# Nanobody mutations against a cyanobacterial anti-sigma factor antagonist

Target, an anti-sigma factor antagonist from Cyanobacteriota: MNLTMNFQVTVNIDNEIAAIYLSGELTSNTFSEFQEVIEQVSDVNIQKLYLHMEKLTYMSSAGLRVIIFAKQKMGSQVDIYIIGASEMITDTLKKTGFHHSVILQDSI

Starting nanobody, numbered sequentially along the chain: EVQLVESGGGLVQAGGSLRLSCAASGSIFSIISTGWYRQAPGKQRVVVASIIPSGFTLYSNSVKGRFTISRDNAKNTVYLQMNSLKPEDTAVYYCWLRDSFDNKYWGQGTQVTVSS

Folding the sequences together gives this model.
């Protein structure tokens, strides 16, 4: 059984806003799917990127590295919001100091 | 070193359909993304649709449900099927290709004009 069947990513683009919805587990086995979507969104001229994590149950260090990659790829002109992340995930962001580079929110 | 040739544009009445094609040739490395921009007179160029090698597609909200991007890997060709066309879709449509070395290539564009 392939555990990656529990991970899904979807994207919505509205003008200069991109919203990426993550569900399941973001791990060393699933991170590439998320990274490919970040690459694809980087082709779009956006001002805001919303990373919806309401349904994300787990994130490994591989997943964190993709979020760091997203900030580097999008640049300082794009605001990155992390929406509805679990306490475990937000604690991880805070421990690394990366929470200073993104905007943490419970909801839009 | 990579050439992109768009075709399929033209004049069409509102509610009609067009199919754009973009054929890539030359020394093509691994593709990261390919898709379509459009630029209307006096407006910024905006992404309409893109597709990546896994088959994952991205659409702007203004075209979602009406436009379909697809590709034929054997022919290095990407398509944009445009249905239920509106005057607001009038623009020059450009295809692009970005490779694994982060080189980005554009075609010369094809005019799409939708009359009311």
């Amino acid at each position: 059984m392939n555990l990656t069947m529990n991970f899904q990513v979807t994207v919505n683009i509205d003008n200069e806003i991109a919203a990426i919805y993550l569900s399941g587990e973001l791990t060393s086995n699933t991170f590439s799917e998320f990274q490919e979507v970040i690459e694809q969104v980087s082709d779009v001229n956006i001002q805001k990127l919303y990373l919806h994590m309401e349904k994300l149950t787990y994130m490994s260090s591989a997943g964190l590295r993709v979020i760091i990659f997203a900030k580097q790829k999008m640049g300082s002109q794009v605001d990155i919001y992390i929406i509805g992340a679990s306490e475990m995930i937000t604690d991880t962001l805070k421990k690394t100091g990366f929470h200073h580079s993104v905007i943490l929110q419970d909801s839009i | 070193e990579v050439q992109l040739v768009e075709s399929g544009g033209g004049l069409v009445q509102a509610g009609g359909s067009l199919r754009l094609s973009c054929a890539a040739s030359g020394s093509i490395f691994s593709i990261i993304s390919t898709g379509w921009y459009r630029q209307a007179p006096g407006k910024q160029r905006v992404v309409v649709a893109s597709i990546i090698p896994s088959g994952f597609t991205l659409y702007s909200n203004s075209v979602k449900g009406r436009f379909t991007i697809s590709r034929d890997n054997a022919k290095n060709t990407v398509y944009l099927q445009m249905n239920s066309l509106k005057p607001e879709d009038t623009a020059v449509y450009y295809c692009w290709l970005r490779d694994s070395f982060d080189n980005k290539y554009w075609g010369q564009g094809t005019q799409v004009t939708v009359s009311s």

Every structure and effect described here comes from predicting the complex and scoring its interface, not from measurement.

## CDR2 and the neighboring loops

Round 1 tests Leu58Val in the nanobody's CDR2, where leucine rests against the target's Val11, Ile13, Gln40, Val41 and Val44. The variant scores far below the starting design, which remains the current lead. No reliable binding mode is predicted. Valine is probably too short to fill this largely hydrophobic patch between a target strand and helix.

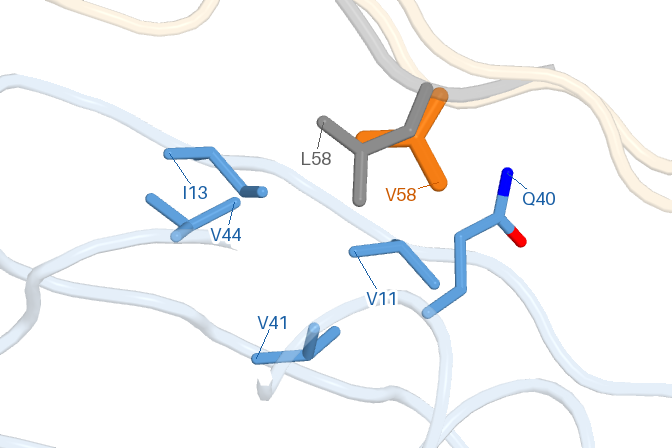
Leu58Val near target Val11, Ile13, Gln40, Val41 and Val44, with the old side chain in gray, the new one in orange and target residues in blue. Only one of the repeated predictions is pictured each time, with dashes for its possible hydrogen bonds; the description keeps to bonds found in a majority of the models.

Round 2 combines Ser54Gly + Asp102Gly. Ser54 in CDR2 grazes the target's Glu36, and Asp102 in CDR3 forms a salt bridge with its Lys73. The pair is predicted to be strongly deleterious, and the complex becomes uncertain. Lost polar groups or looser loops could be responsible, but the two mutations cannot be separated.

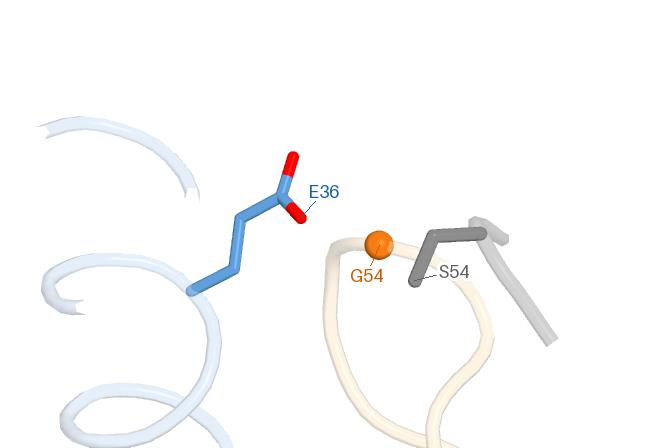
Ser54Gly near target Glu36, overlaid on the lead's pose.

In round 3, Ile32Asn + Asp102Trp replaces a CDR1 residue that brushes the target's Glu39, along with the partner of its Lys73. This variant comes out far behind in the prediction. With no dependable pose to inspect, the cause remains open.

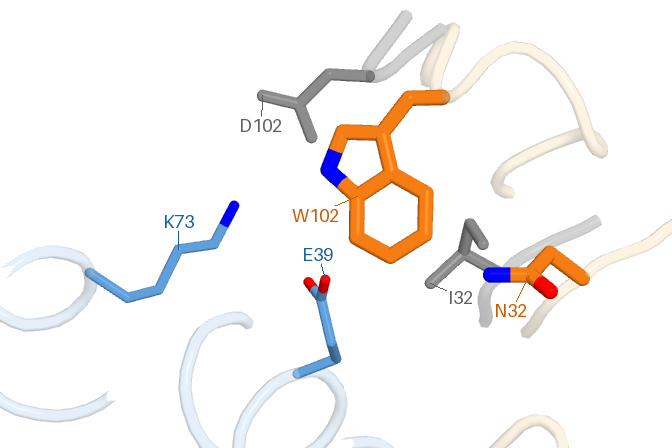
Ile32Asn + Asp102Trp near target Glu39 and Lys73, overlaid on the lead's pose.

## Contacts along the target helix

Round 4 introduces Phe56Gly in CDR2. The ring lies against the target's Thr10, Val11 and Val37, and a backbone hydrogen bond reaches its Gln40. The variant scores above the starting design and becomes the current lead. The backbone bond survives, while the nanobody's Ile32 meets target Glu39, and its Ser54 and Arg98 gain hydrogen bonds to target Glu36 and Ser42, respectively. Although Leu58 loses touch with target Val41, removing the ring may let the loops settle better along the helix.

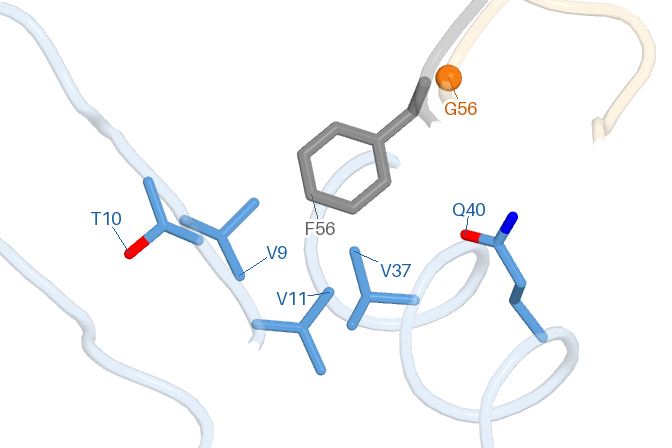
Phe56Gly near target Val9, Thr10, Val11, Val37 and Gln40.

Round 5 makes Ser33Ile in CDR1, where serine hydrogen-bonds to the target's Asp43. The mutation is predicted to be highly deleterious and is dropped. No convincing pose emerges. This particular lead may depend on the hydroxyl or lack room for a branched side chain.

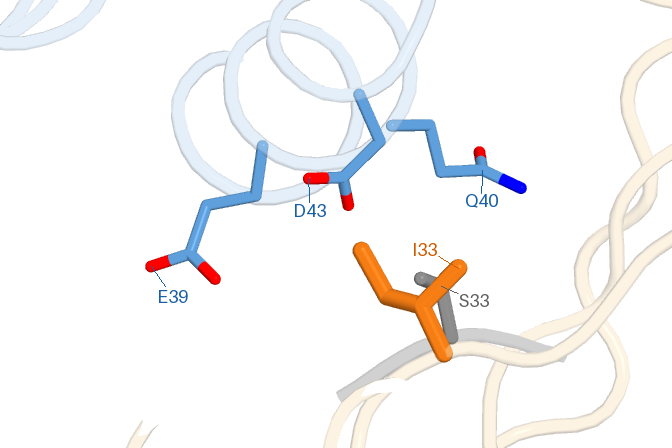
Ser33Ile near target Glu39, Gln40 and Asp43.

Round 6 pairs Ile52Thr + Trp96Phe. Ile52 in CDR2 contacts the target's Glu36 and Gln40, while Trp96 in CDR3 lies against its Asp43. The pair comes out ahead in the prediction and is carried forward. Both positions keep their contacts, and Thr52 adds a hydrogen bond to Glu36. The nanobody's Leu58 regains target Val41, and Arg98 now rests against Asp43. A hydroxyl plausibly suits the acidic surface, though the smaller ring could also contribute.

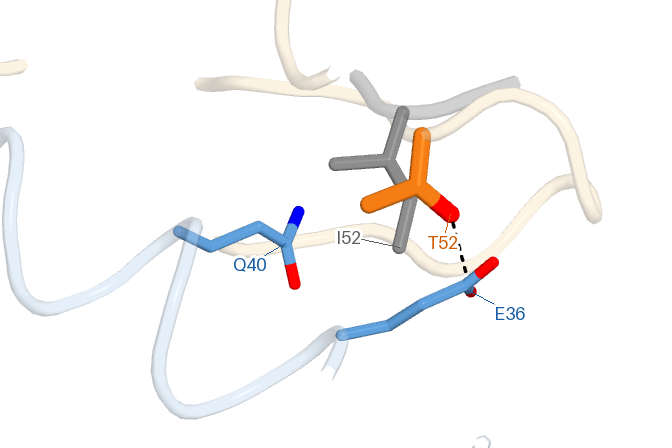
Ile52Thr near target Glu36 and Gln40.

## CDR2 between the target's strand and helix

Round 7 examines Leu58Thr + Tyr59His. Leucine covers the target's Val11, Ile13, Gln40 and Val41, whereas tyrosine only skims its Ile13. The variant scores far below the current lead and has no well-defined pose. Together with round 1, this suggests that short, beta-branched residues suit position 58 poorly, although histidine may share the blame.

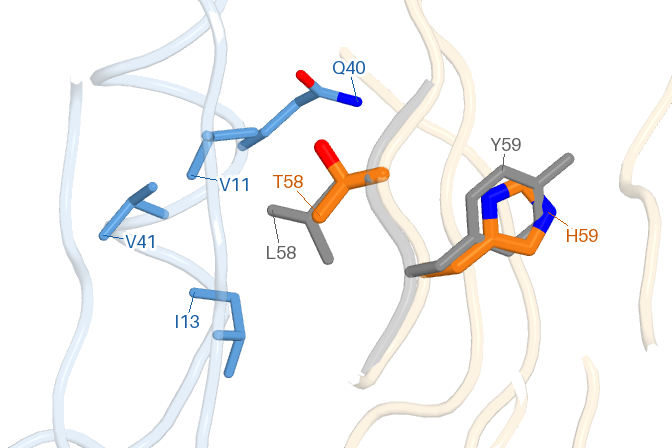
Leu58Thr + Tyr59His near target Val11, Ile13, Gln40 and Val41, overlaid on the lead's pose.

Round 8 applies Gly56Ile at a position held only by its backbone hydrogen bond to the target's Gln40. The mutation is predicted to be beneficial and joins the current lead. Isoleucine keeps that bond and contacts target Glu33 and Val37, while the nanobody's Ser54 adds a backbone bond to Glu36. A medium aliphatic group seems to fill space that glycine leaves empty, without phenylalanine's bulk. The gain comes despite the loss of Leu58's contact with Val41 and Asp102's salt bridge with Lys73.

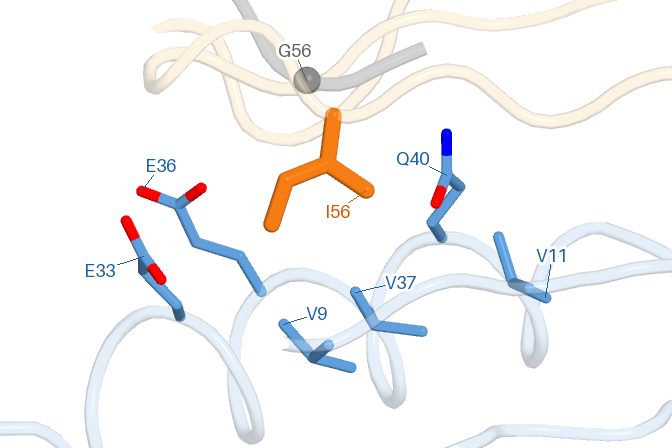
Gly56Ile near target Val9, Val11, Glu33, Glu36, Val37 and Gln40.

In round 9, Pro53Ile + Tyr59Phe alters a proline lying against the target's Glu36 and a tyrosine at the edge of its Asn12 and Ile13. The pair comes out behind in the prediction. Ile53 still meets Glu36, and some peripheral contacts appear, including the restored Lys73 salt bridge. However, framework Asn61 loses its backbone pairing with target Ile13, and Arg98 loses both links to target Glu39. Either mutation might shift the nanobody away from these anchors.

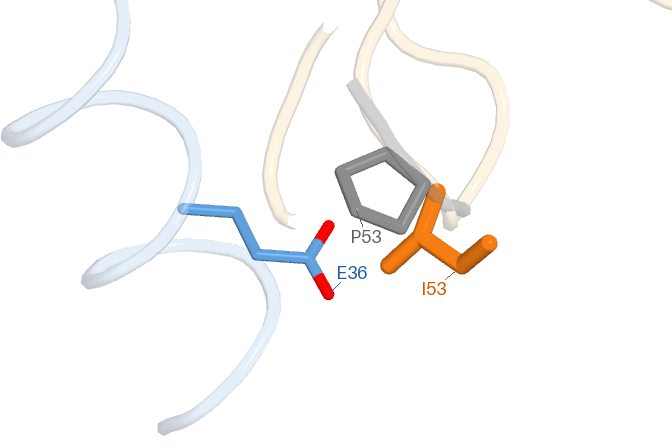
Pro53Ile near target Glu36.

## CDR1 and CDR3 at Glu39 and Asp43

Round 10 tries Ile32Leu, where isoleucine leans on the target's Glu39. The variant scores below the current lead. Leucine makes no lasting target contact, framework Tyr37 and Val47 rearrange around target Asp43, and Thr52 loses its hydrogen bond to Glu36. Since the two residues are isomers, shape probably matters more here than hydrophobicity alone.

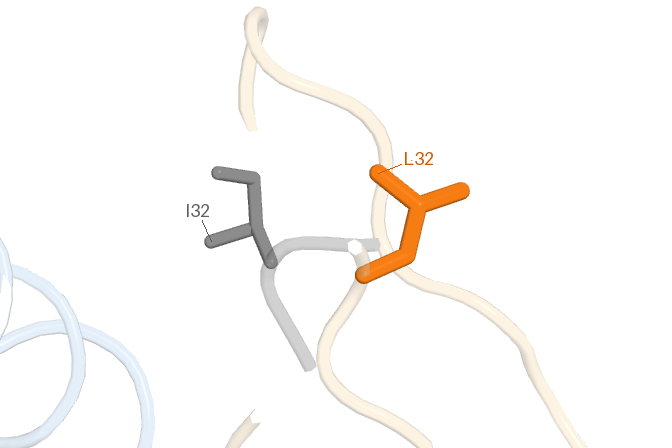
Ile32Leu, with the old nanobody overlaid on the new pose and no target residue near enough to draw.

Round 11 returns to Ser33Ile, with the serine now only in marginal contact with the target's Gln40 and Asp43. This time the mutation is predicted to be neutral, and the current lead is kept. Isoleucine lies against target Glu39 and Gln40. The contrast with round 5 suggests that tolerance depends on the surrounding residues, perhaps because serine here has no hydrogen bond to lose.

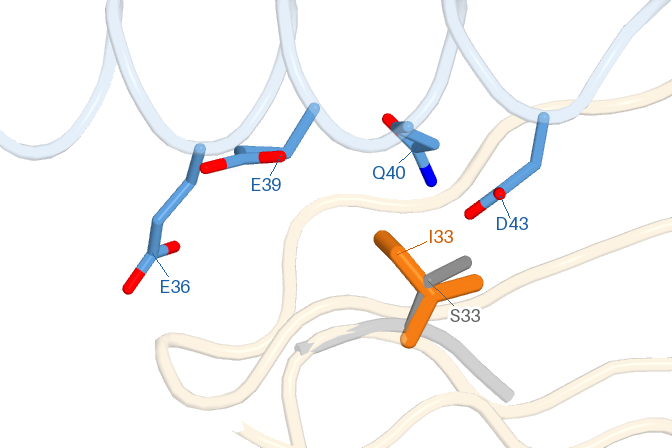
Ser33Ile near target Glu36, Glu39, Gln40 and Asp43.

Round 12 tests Arg98Ser in CDR3. Arginine forms salt bridges with the target's Glu39 and Asp43 and hydrogen-bonds to Ser42 and the Glu39 backbone, although it sits near the like-charged Lys73. The prediction places the variant behind the current lead. Serine manages a hydrogen bond to Asp43, and the nanobody's Lys104 pairs with that aspartate as Phe96 loses contact with it. These substitutes apparently cannot match a long cation that spans both acids.

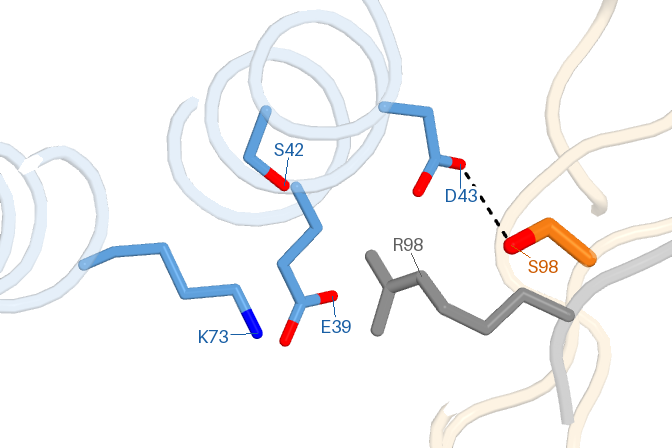
Arg98Ser near target Glu39, Ser42, Asp43 and Lys73.

## Around Glu36 and Gln40

Round 13 combines Thr52Pro + Asp102Glu. Threonine hydrogen-bonds to the target's Glu36 and touches its Gln40, while aspartate scarcely reaches its Lys73. The combination is predicted to be deleterious. Proline keeps the packing but cannot donate the hydrogen bond, and glutamate bridges to Lys73 while approaching the negatively charged target Glu39. The missing bond and the repulsion are both plausible costs.

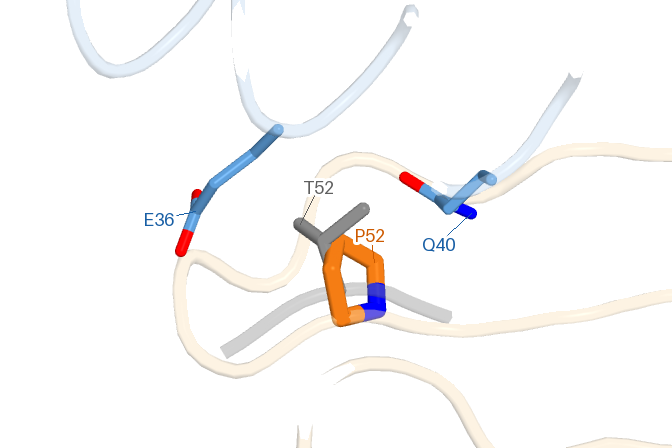
Thr52Pro near target Glu36 and Gln40.

Round 14 makes Ser50Tyr in CDR2, where serine forms side-chain and backbone hydrogen bonds with the target's Gln40. The variant scores below the current lead. Tyrosine trades those bonds for packing against target Gln40, Asp43 and Val44, and Arg98 loses its bond to Ser42. The ring may crowd a site better suited to a small residue.

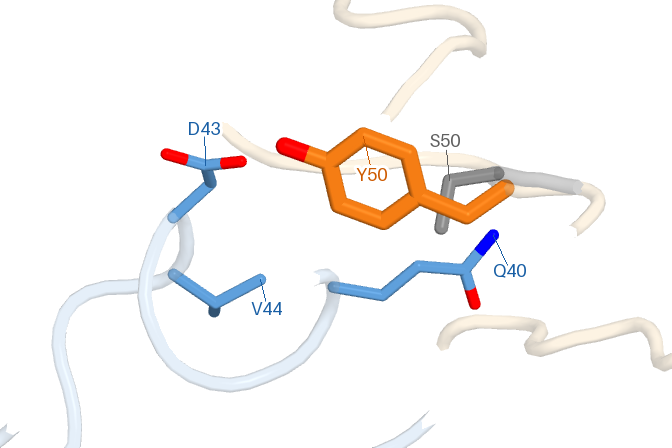
Ser50Tyr near target Gln40, Asp43 and Val44.

Round 15 changes the same serine in Ser50Gly + Thr57Pro, together with a CDR2 threonine that grazes the target's Val11 and Gln40. The pair comes out ahead in the prediction and becomes the current lead. Neither new residue makes much contact. Instead, Gln40 exchanges its CDR2 partners for hydrogen bonds with Ser33 and the Thr34 backbone in CDR1. Glycine may make room for this switch and proline may stiffen the loop, but neither is tested alone.

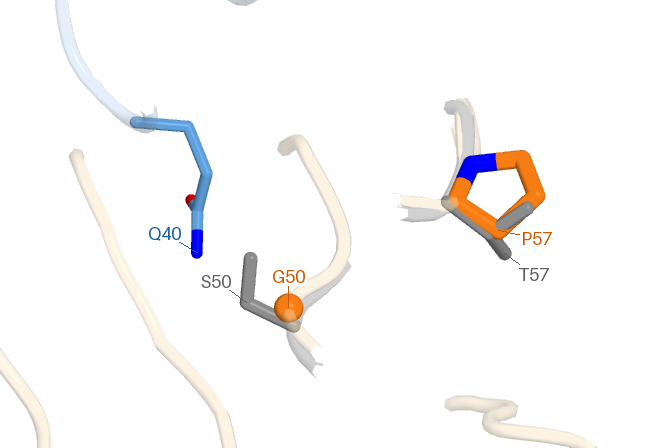
Ser50Gly + Thr57Pro near target Gln40.

Round 16 introduces Ser33Val, with serine now hydrogen-bonded to the target's Gln40 and Asp43. The variant scores about level with the current lead and is not adopted. Valine contacts target Glu39, Gln40 and Asp43, the nanobody's Lys104 gains a salt bridge to Asp43, and its Ile32 releases Glu39. The new interactions seem to offset the lost ones.

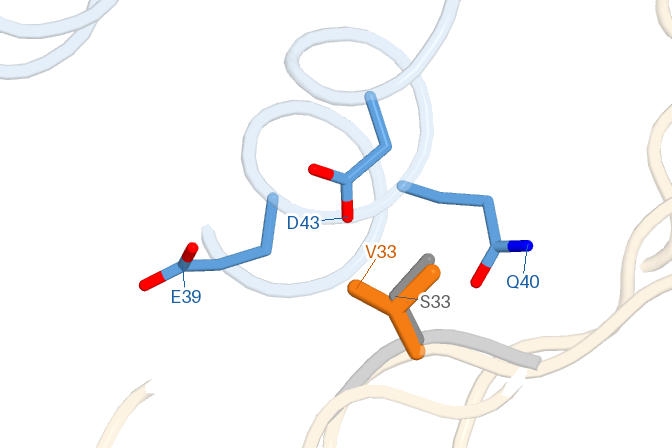
Ser33Val near target Glu39, Gln40 and Asp43.

## The interface as a whole

The best design, from round 15, carries Ser50Gly + Ile52Thr + Phe56Ile + Thr57Pro + Trp96Phe. It scores far above the starting nanobody, and its interface is predicted with confidence.

Final nanobody: EVQLVESGGGLVQAGGSLRLSCAASGSIFSIISTGWYRQAPGKQRVVVAGITPSGIPLYSNSVKGRFTISRDNAKNTVYLQMNSLKPEDTAVYYCFLRDSFDNKYWGQGTQVTVSS

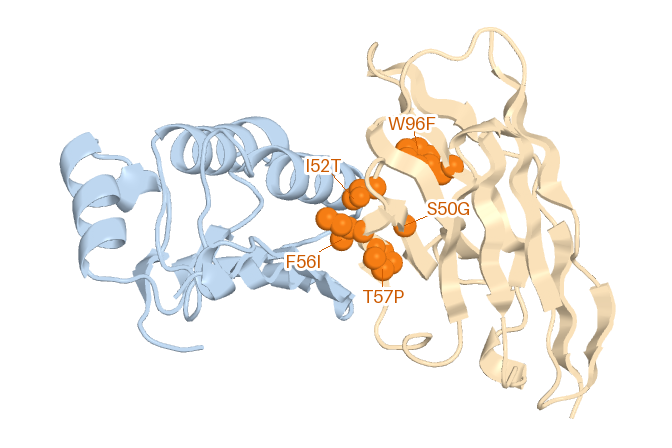
The final complex, with the target in pale blue, the nanobody in pale orange and side chains that differ from the start as orange spheres.

The predictions favor a binder that pairs aliphatic packing with polar contacts along the target's acidic helix. Leucine at nanobody position 58 covers target Val11 and Ile13, isoleucine at 56 covers Val37, and the backbones of residues 59 and 61 pair with Ile13. On the helix, the hydroxyls of Thr52 and Ser54 meet Glu36, Arg98 spans Glu39 and Asp43, and Ile32 rests on Glu39. A small residue at 50 appears to suit Gln40. Pro57 and Phe96 belong to the favored design, though their separate contributions are unknown.

The predictions disfavor shortening Leu58, removing Arg98, exchanging Ile32 for leucine, or placing an aromatic ring at 50 or 56. Position 33 accepts a branched hydrophobic residue in some backgrounds, without gain, so serine is the safer choice. The salt bridge from Asp102 to target Lys73 appears secondary, although no variant that replaces this aspartate, always alongside another mutation, matches its lead.